Q: What is the starting design, and how does it sit on its target?

The target is a YDG domain-containing protein from Armillaria: MPQPEQPPSSGFRFPLDGSSPFPPQDLLGPPPCRDWGNKPVYIGSAIFDKSVHPCKVAPHLPCSVAFRGREIHSKERFDLLPFNPETMELVRTSEGRIPEGRRPIKGGYEEDGMPLYHGVAEYKGYRVPGKTSPHLNGCIISFDWSEHLISKNYEILCWR

The binder is a nanobody: EVQLVESGGRLVRTGGSLRLSCAASGFISSGGIMGWFRQAPGKEREVVAAITNSSGTTWHADFVKGRFTISRDNAKNTVYLQMNSLKPEDTAVYYCAAEGGSWKRSPNEEPLYWGQGTQVTVSS

The two are predicted to dock like this:
């Protein structure tokens, strides 16, 4: 049975919170995506009490997570997955399918333990990191304060 | 196949210093990262420091900043963790980790490799 303390298939990740400086861009590899103004967008996961969700992470987006006093972990925590094209590949898929013979990079899990993987979908001319899995029947992204399900012709992040 | 062999863990007094080594063999991705993690009993494994394989850019967790320094000897394919001003809270098994190359033989193989760990114990 997989355990949280085991080396995960999730890759080498850097923890972030609202007070953490963004890591040097050389450490992160080439950005897998670009936002408005050609600004870099990276792949990461939002960490909640009982679930972890693949998401977009970028230095130009405000991090409103307040640093806490004692013990309250209370606010959004993230981790950041550097992108290494030598070991990782974005692979085209649809409808939540895991491409045959490929190993998607685990980016999180639902409260009930169902795995979540990193996806990248095009929306309004931008490539947006989000989450995908068979139970989602697509890739769910956040854009302009809303969630959007992209069911076809998006990408899932896999080990090469 | 990548193999990582840690060494240097031992018992040391508070305020002391220790240097850990991680010798790597096999293909290591030039665009990847090597680093150190630690796991204390009953706690989750946490990243301590990381270094890029190509440029040597480093990162250190806040809880070790100013006390620990990661470095790399490219000629020896070896990563070091210099640990100064050690505290009892630093007691843990320290693991080296590396991103492997782009080779894949099986869909179950992961490009992230771990050493077996080396025990560091800091006594009062």
């Amino acid at each position: 049975m997989p355990q949280p303390e085991q080396p995960p298939s999730s890759g080498f990740r850097f923890p972030l919170d609202g007070s953490s400086p963004f890591p040097p861009q050389d450490l992160l590899g080439p950005p897998p995506c670009r936002d408005w103004g050609n600004k870099p967008v990276y792949i990461g996961s939002a960490i909640f009490d009982k679930s972890v969700h693949p998401c977009k992470v970028a230095p130009h987006l405000p991090c409103s997570v307040a640093f806490r006093g004692r013990e309250i972990h209370s606010k959004e925590r993230f981790d950041l997955l550097p992108f290494n094209p030598e070991t990782m590949e974005l692979v085209r898929t649809s409808e939540g399918r895991i491409p045959e013979g490929r190993r998607p990079i685990k980016g999180g899990y639902e409260e009930d333990g169902m795995p979540l993987y990193h996806g990248v979908a095009e929306y309004k001319g931008y490539r947006v990191p989000g989450k995908t899995s068979p139970h989602l029947n697509g890739c769910i992204i956040s854009f302009d304060w809303s969630e959007h399900l992209i069911s076809k012709n998006y990408e899932i992040l896999c080990w090469r | 196949e990548v193999q990582l062999v840690e060494s240097g863990g031992r018992l040391v007094r508070t305020g002391g210093s220790l240097r850990l080594s991680c010798a790597a063999s096999g293909f290591i991705s030039s665009g990847g990262i090597m680093g150190w993690f630690r796991q204390a009993p009953g706690k989750e494994r946490e990243v301590v420091a990381a270094i890029t394989n190509s440029s040597g850019t480093t990162w250190h967790a806040d809880f070790v900043k100013g006390r620990f320094t990661i470095s790399r000897d490219n000629a020896k394919n070896t990563v070091y963790l210099q640990m100064n001003s050690l505290k009892p809270e630093d007691t843990a098994v320290y693991y080296c980790a590396a991103e492997g190359g782009s080779w894949k033989r099986s869909p179950n193989e992961e490009p992230l490799y771990w050493g077996q760990g080396t025990q560091v114990t800091v006594s009062s």

A: The structures and outcomes here all come from computation, not measurement. Numbering is sequential along each chain, not by an antibody scheme.

Binder I33, A50, W59 and L112 gather around the rings of target F12 and F14. Binder S29, S30 and G31 in CDR1 hydrogen-bond to target E86, and S55 and T57 in CDR2 to target D26. CDR3 runs past target S9 and G11 and reaches target N84, R103 and W159.

Q: How does E110D, in CDR3, fare in the first round?

A: It ranks higher and becomes the reference, the design on which further changes are made. Glutamate rests against target S9, while the shorter aspartate keeps the charge and only grazes target S9, S10 and G11. Binder E44 also gains a salt bridge to target R77, so the shorter side chain may let the binder settle differently.

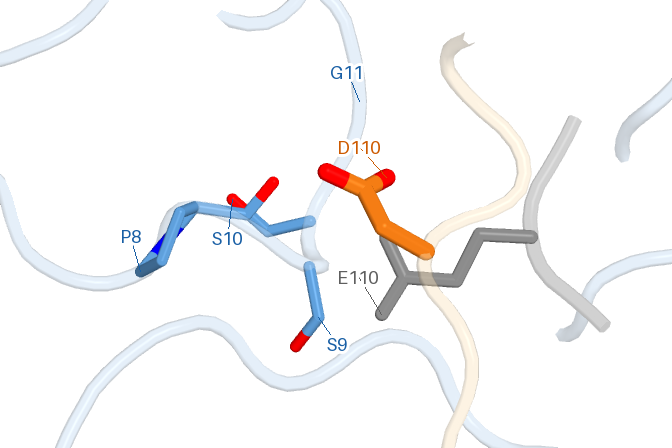
E110D near target P8 to G11, with the old binder laid onto the new pose, the old side chain gray, the new one orange and target residues blue. In every panel, a dashed line is a polar contact in that particular model; the discussion ignores those that don't recur across predictions.

Q: What about P111W, next door?

A: That is a large predicted loss. Proline lies against target W159, whereas the tryptophan variant cannot be placed reliably on the target. The big ring plausibly lacks room here.

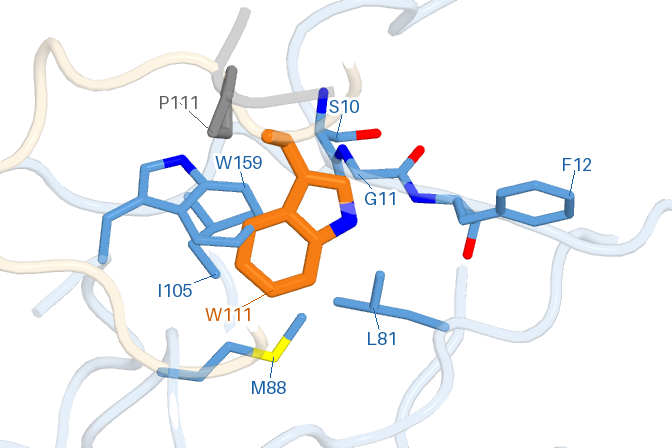
P111W laid onto the earlier pose, near target F12, M88 and W159.

Q: And D110Y?

A: It ranks lower. Tyrosine leaves the target's S9 to G11 stretch and just brushes target R103, and binder E44 loses its salt bridge. A bulky, neutral ring seems to suit this spot less than a short acid.

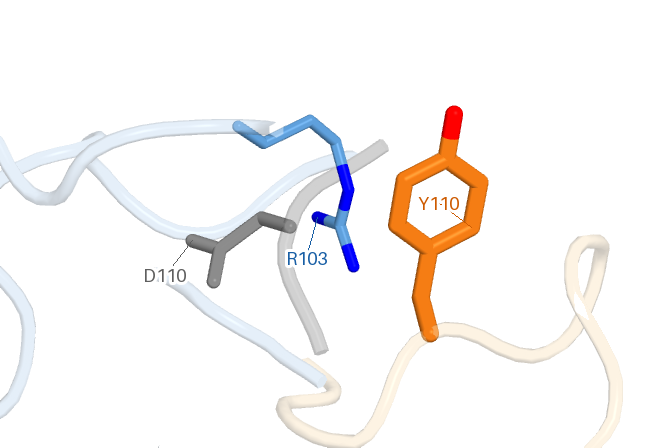
D110Y near target R103, with the old binder laid onto the new pose.

Q: What does L112G do, further along CDR3?

A: The design ranks far lower. Leucine covers part of target F12, but glycine has no side chain to offer and only skims target P8. The binder shifts, and its I33 parts from target P82, suggesting that the leucine helps hold the whole pose.

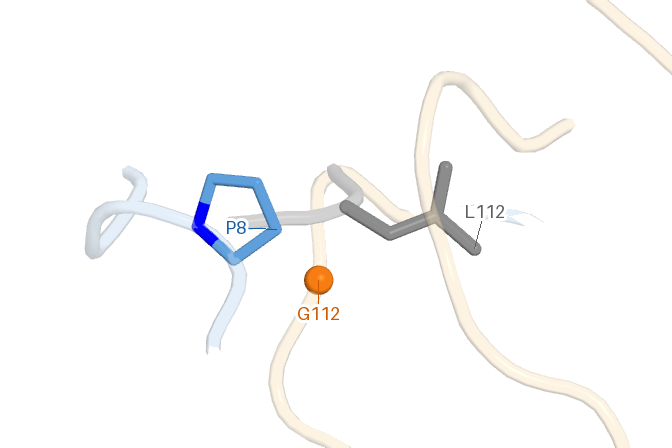
L112G near target P8, with the old binder laid onto the new pose.

Q: How about I33F/T57Y/W59V, across CDR1 and CDR2?

A: Together they bring a large predicted loss. In the reference, I33 nestles against target F12, F14 and P82, T57 meets target P24 and hydrogen-bonds to target D26, and W59 lies against target F14, P23 and L27. The variant has no dependable pose. Two new rings may crowd the surface while valine leaves a gap, but no single change can be blamed.

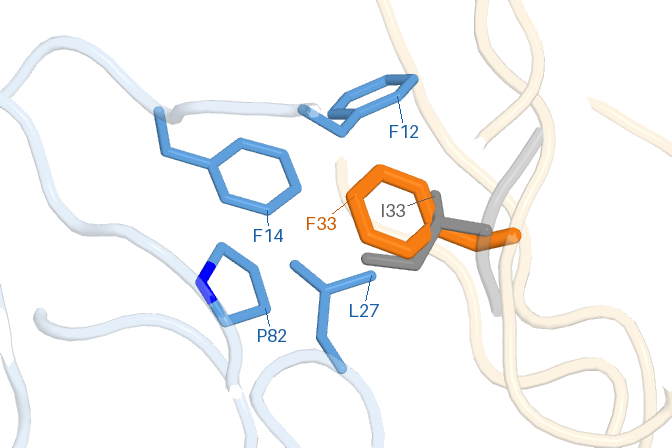
I33F laid onto the earlier pose, near target F12, F14, L27 and P82.

Q: What happens with S55N in CDR2?

A: The ranking is about level, so the reference stays. Asparagine hydrogen-bonds to target D26, which the reference's serine only grazes. Binder E44 loses its salt bridge, so either the two effects offset each other or neither matters much.

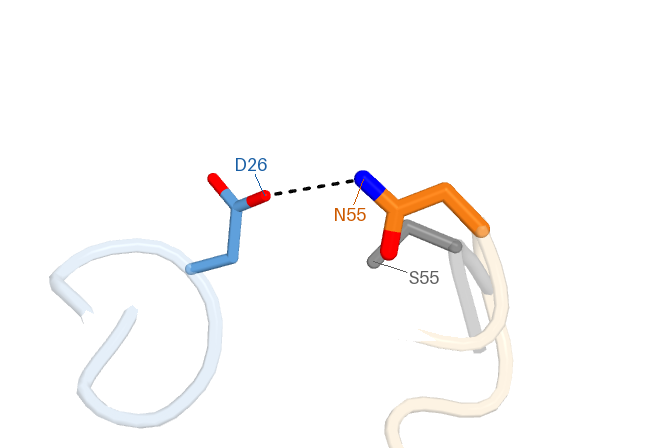
S55N beside target D26.

Q: And G35Y/W59E/D110S, one change in each CDR?

A: This combination ranks far lower, and its placement is too uncertain to read new contacts. It puts a ring where G35 sits just within reach of target F12, a charge where W59 meets a nonpolar target patch, and a neutral serine where D110 borders target S9 to G11. Any of these could contribute.

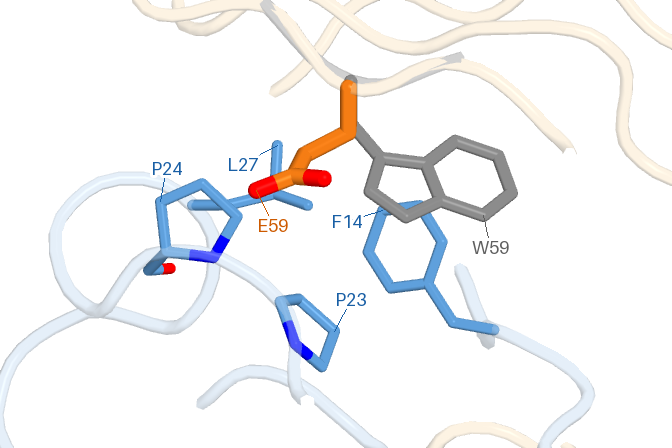
W59E laid onto the earlier pose, near target F14, P23, P24 and L27.

Q: How does G32T, in CDR1, turn out?

A: It gives a predicted loss. Glycine lightly touches target N84, while threonine finds no lasting partner, and the backbone hydrogen bond from binder G31 to target E86 disappears. Glycine may allow a loop shape that a branched residue resists.

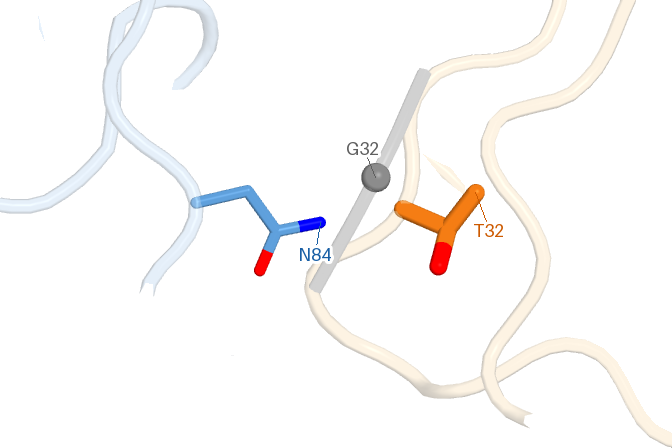
G32T beside target N84.

Q: What about S29R in the same loop?

A: The predicted loss is large. Serine hydrogen-bonds to target N84 and E86, but arginine holds on to neither, despite a charge that could pair with the glutamate. Binder G31 also loses its bond, and new contacts from binder L112 and W114 do not compensate. The site appears to need a short polar group.

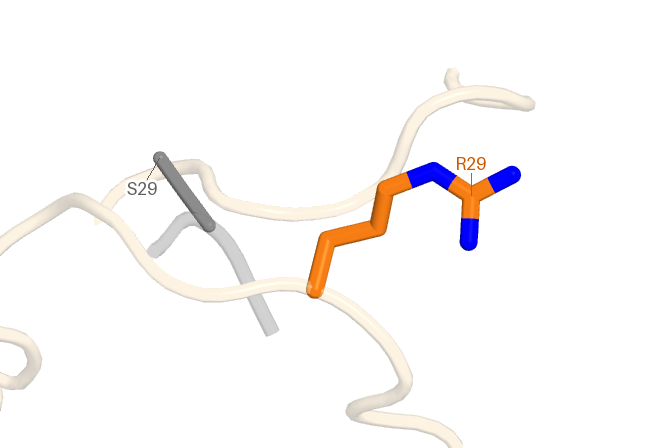
S29R, with the old binder laid onto the new pose and no target residue close enough to draw.

Q: Back in CDR3, what does D110M give?

A: It ranks lower. Methionine makes fuller contact with target S9 than aspartate does, much as the original glutamate did. However, binder V47 comes away from target F12, and the E44 salt bridge goes. Glutamate, tyrosine and methionine all trail aspartate, which suggests that extra length is unhelpful here.

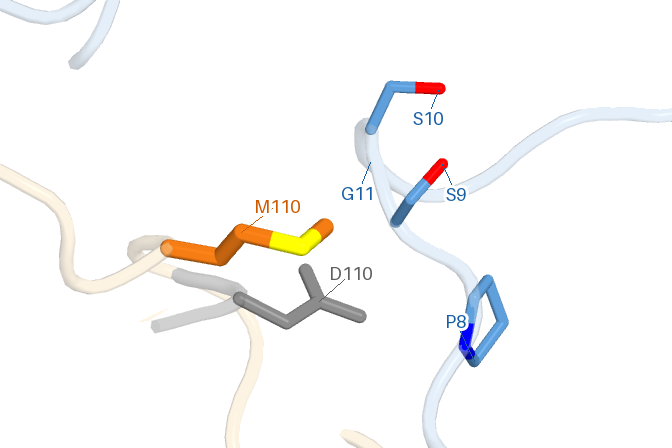
D110M beside target P8, S9, S10 and G11.

Q: How does the round with I33L/T57G/W59L go?

A: It ends in a predicted loss. L33 keeps target F12 and F14 but misses P82, G57 gives up the hydrogen bond to target D26, and L59 keeps target F14 and P23 but misses L27. Binder E44 and V47 also lose their contacts with target R77 and F12, respectively. A thinner interface is the likely cause, though the three changes cannot be separated.

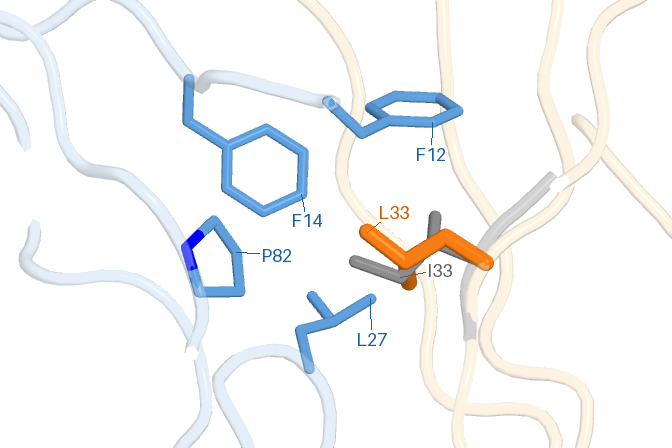
I33L among target F12, F14, L27 and P82.

Q: And L112N?

A: That ranks far lower. Asparagine still reaches target F12 and adds target G11, while binder A50 loses its hold on that ring. Taken with L112G, this suggests that contact alone is not enough: a polar amide is a poor substitute for leucine against an aromatic face.

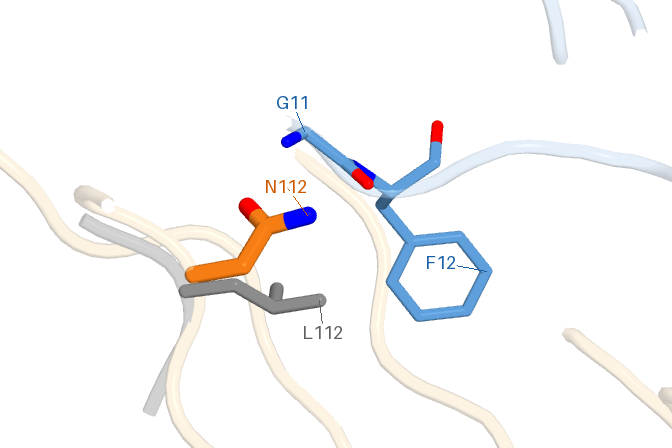
L112N beside target G11 and F12.

Q: What does S55T do?

A: It makes little difference and is not carried forward. Threonine, like serine, only brushes target D26. With asparagine also about level, this position seems tolerant of small polar residues.

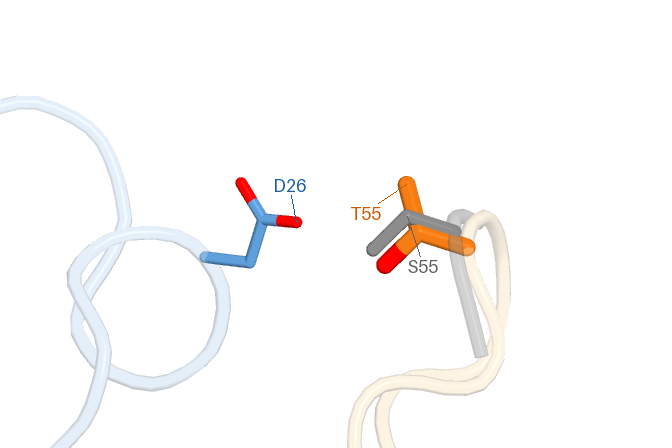
S55T beside target D26.

Q: What about E99A, at the start of CDR3?

A: A large predicted loss follows. Glutamate sits at the edge of target N84 and T87, whereas alanine leans on target F12. Binder T57 and L112 gain contacts, but binder G31 loses its bond to target E86. The acid may help organize this polar corner, though its light contacts do not explain so large a drop.

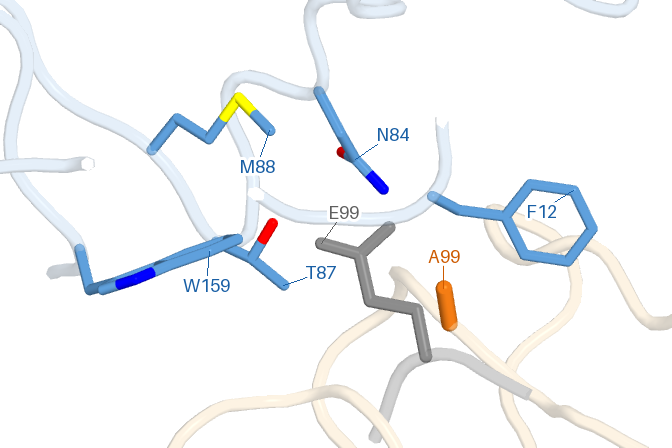
E99A among target F12, N84, T87, M88 and W159.

Q: How does M34L/T52N/P111G, spanning the three CDRs, fare?

A: It ranks far higher and becomes the reference. L34, like the methionine, hardly meets target F12. N52 trades threonine's contact with target L27 for a hydrogen bond to the backbone of target D26. G111 keeps only a trace of proline's contact with target W159.

Elsewhere, binder D110 gains a backbone-to-backbone hydrogen bond with target G11, binder L112 closes on that same residue, and binder S29 settles against target E86, while binder W59 lets go of target L27. Glycine may free CDR3 to lie along the target loop, but the predicted gain belongs to the three changes together.

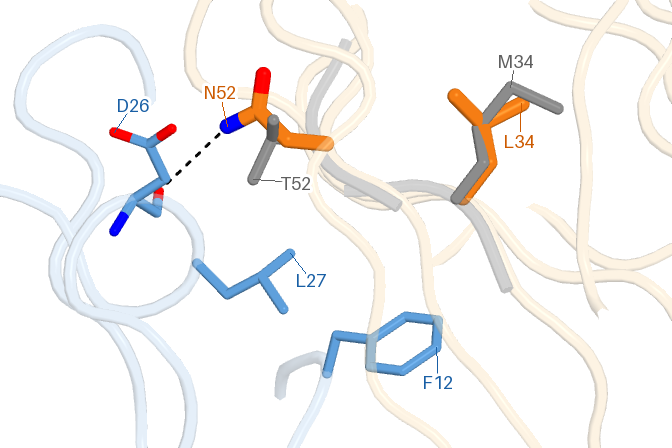
T52N and M34L with target F12, D26 and L27.

Q: Which design is best overall?

A: The one carrying M34L/T52N/E110D/P111G, which ranks far higher than the start and has a confidently predicted interface.

Its sequence is: EVQLVESGGRLVRTGGSLRLSCAASGFISSGGILGWFRQAPGKEREVVAAINNSSGTTWHADFVKGRFTISRDNAKNTVYLQMNSLKPEDTAVYYCAAEGGSWKRSPNEDGLYWGQGTQVTVSS

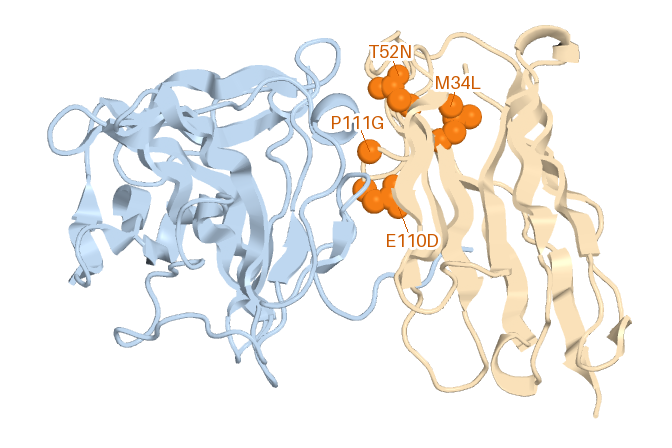
The whole final complex, with the target pale blue, the binder pale orange and side chains that differ from the start as orange spheres.

Q: So what does this target want from a binder?

A: The predictions favor a nonpolar cover over target F12 and F14, built from binder I33, W59 and L112 with F37, V47 and A50. The evidence is clearest for L112, where single changes isolate the effect.

Around that core, they favor well-placed polar groups. Binder S29, S30 and E99 bond to the target's N84, E86 and T87 patch, and binder N52, S55 and T57 to target D26, with some latitude at 55. Compact residues are preferred in the binder's loops: glycine at 32, aspartate at 110 and, at least alongside L34 and N52, glycine at 111.

They disfavor bulk at binder 29, 110 and 111, threonine at 32, alanine at 99, and glycine or a polar amide at 112. Both joint replacements of 33, 57 and 59 also rank lower, so the predictions support keeping isoleucine, threonine and tryptophan there.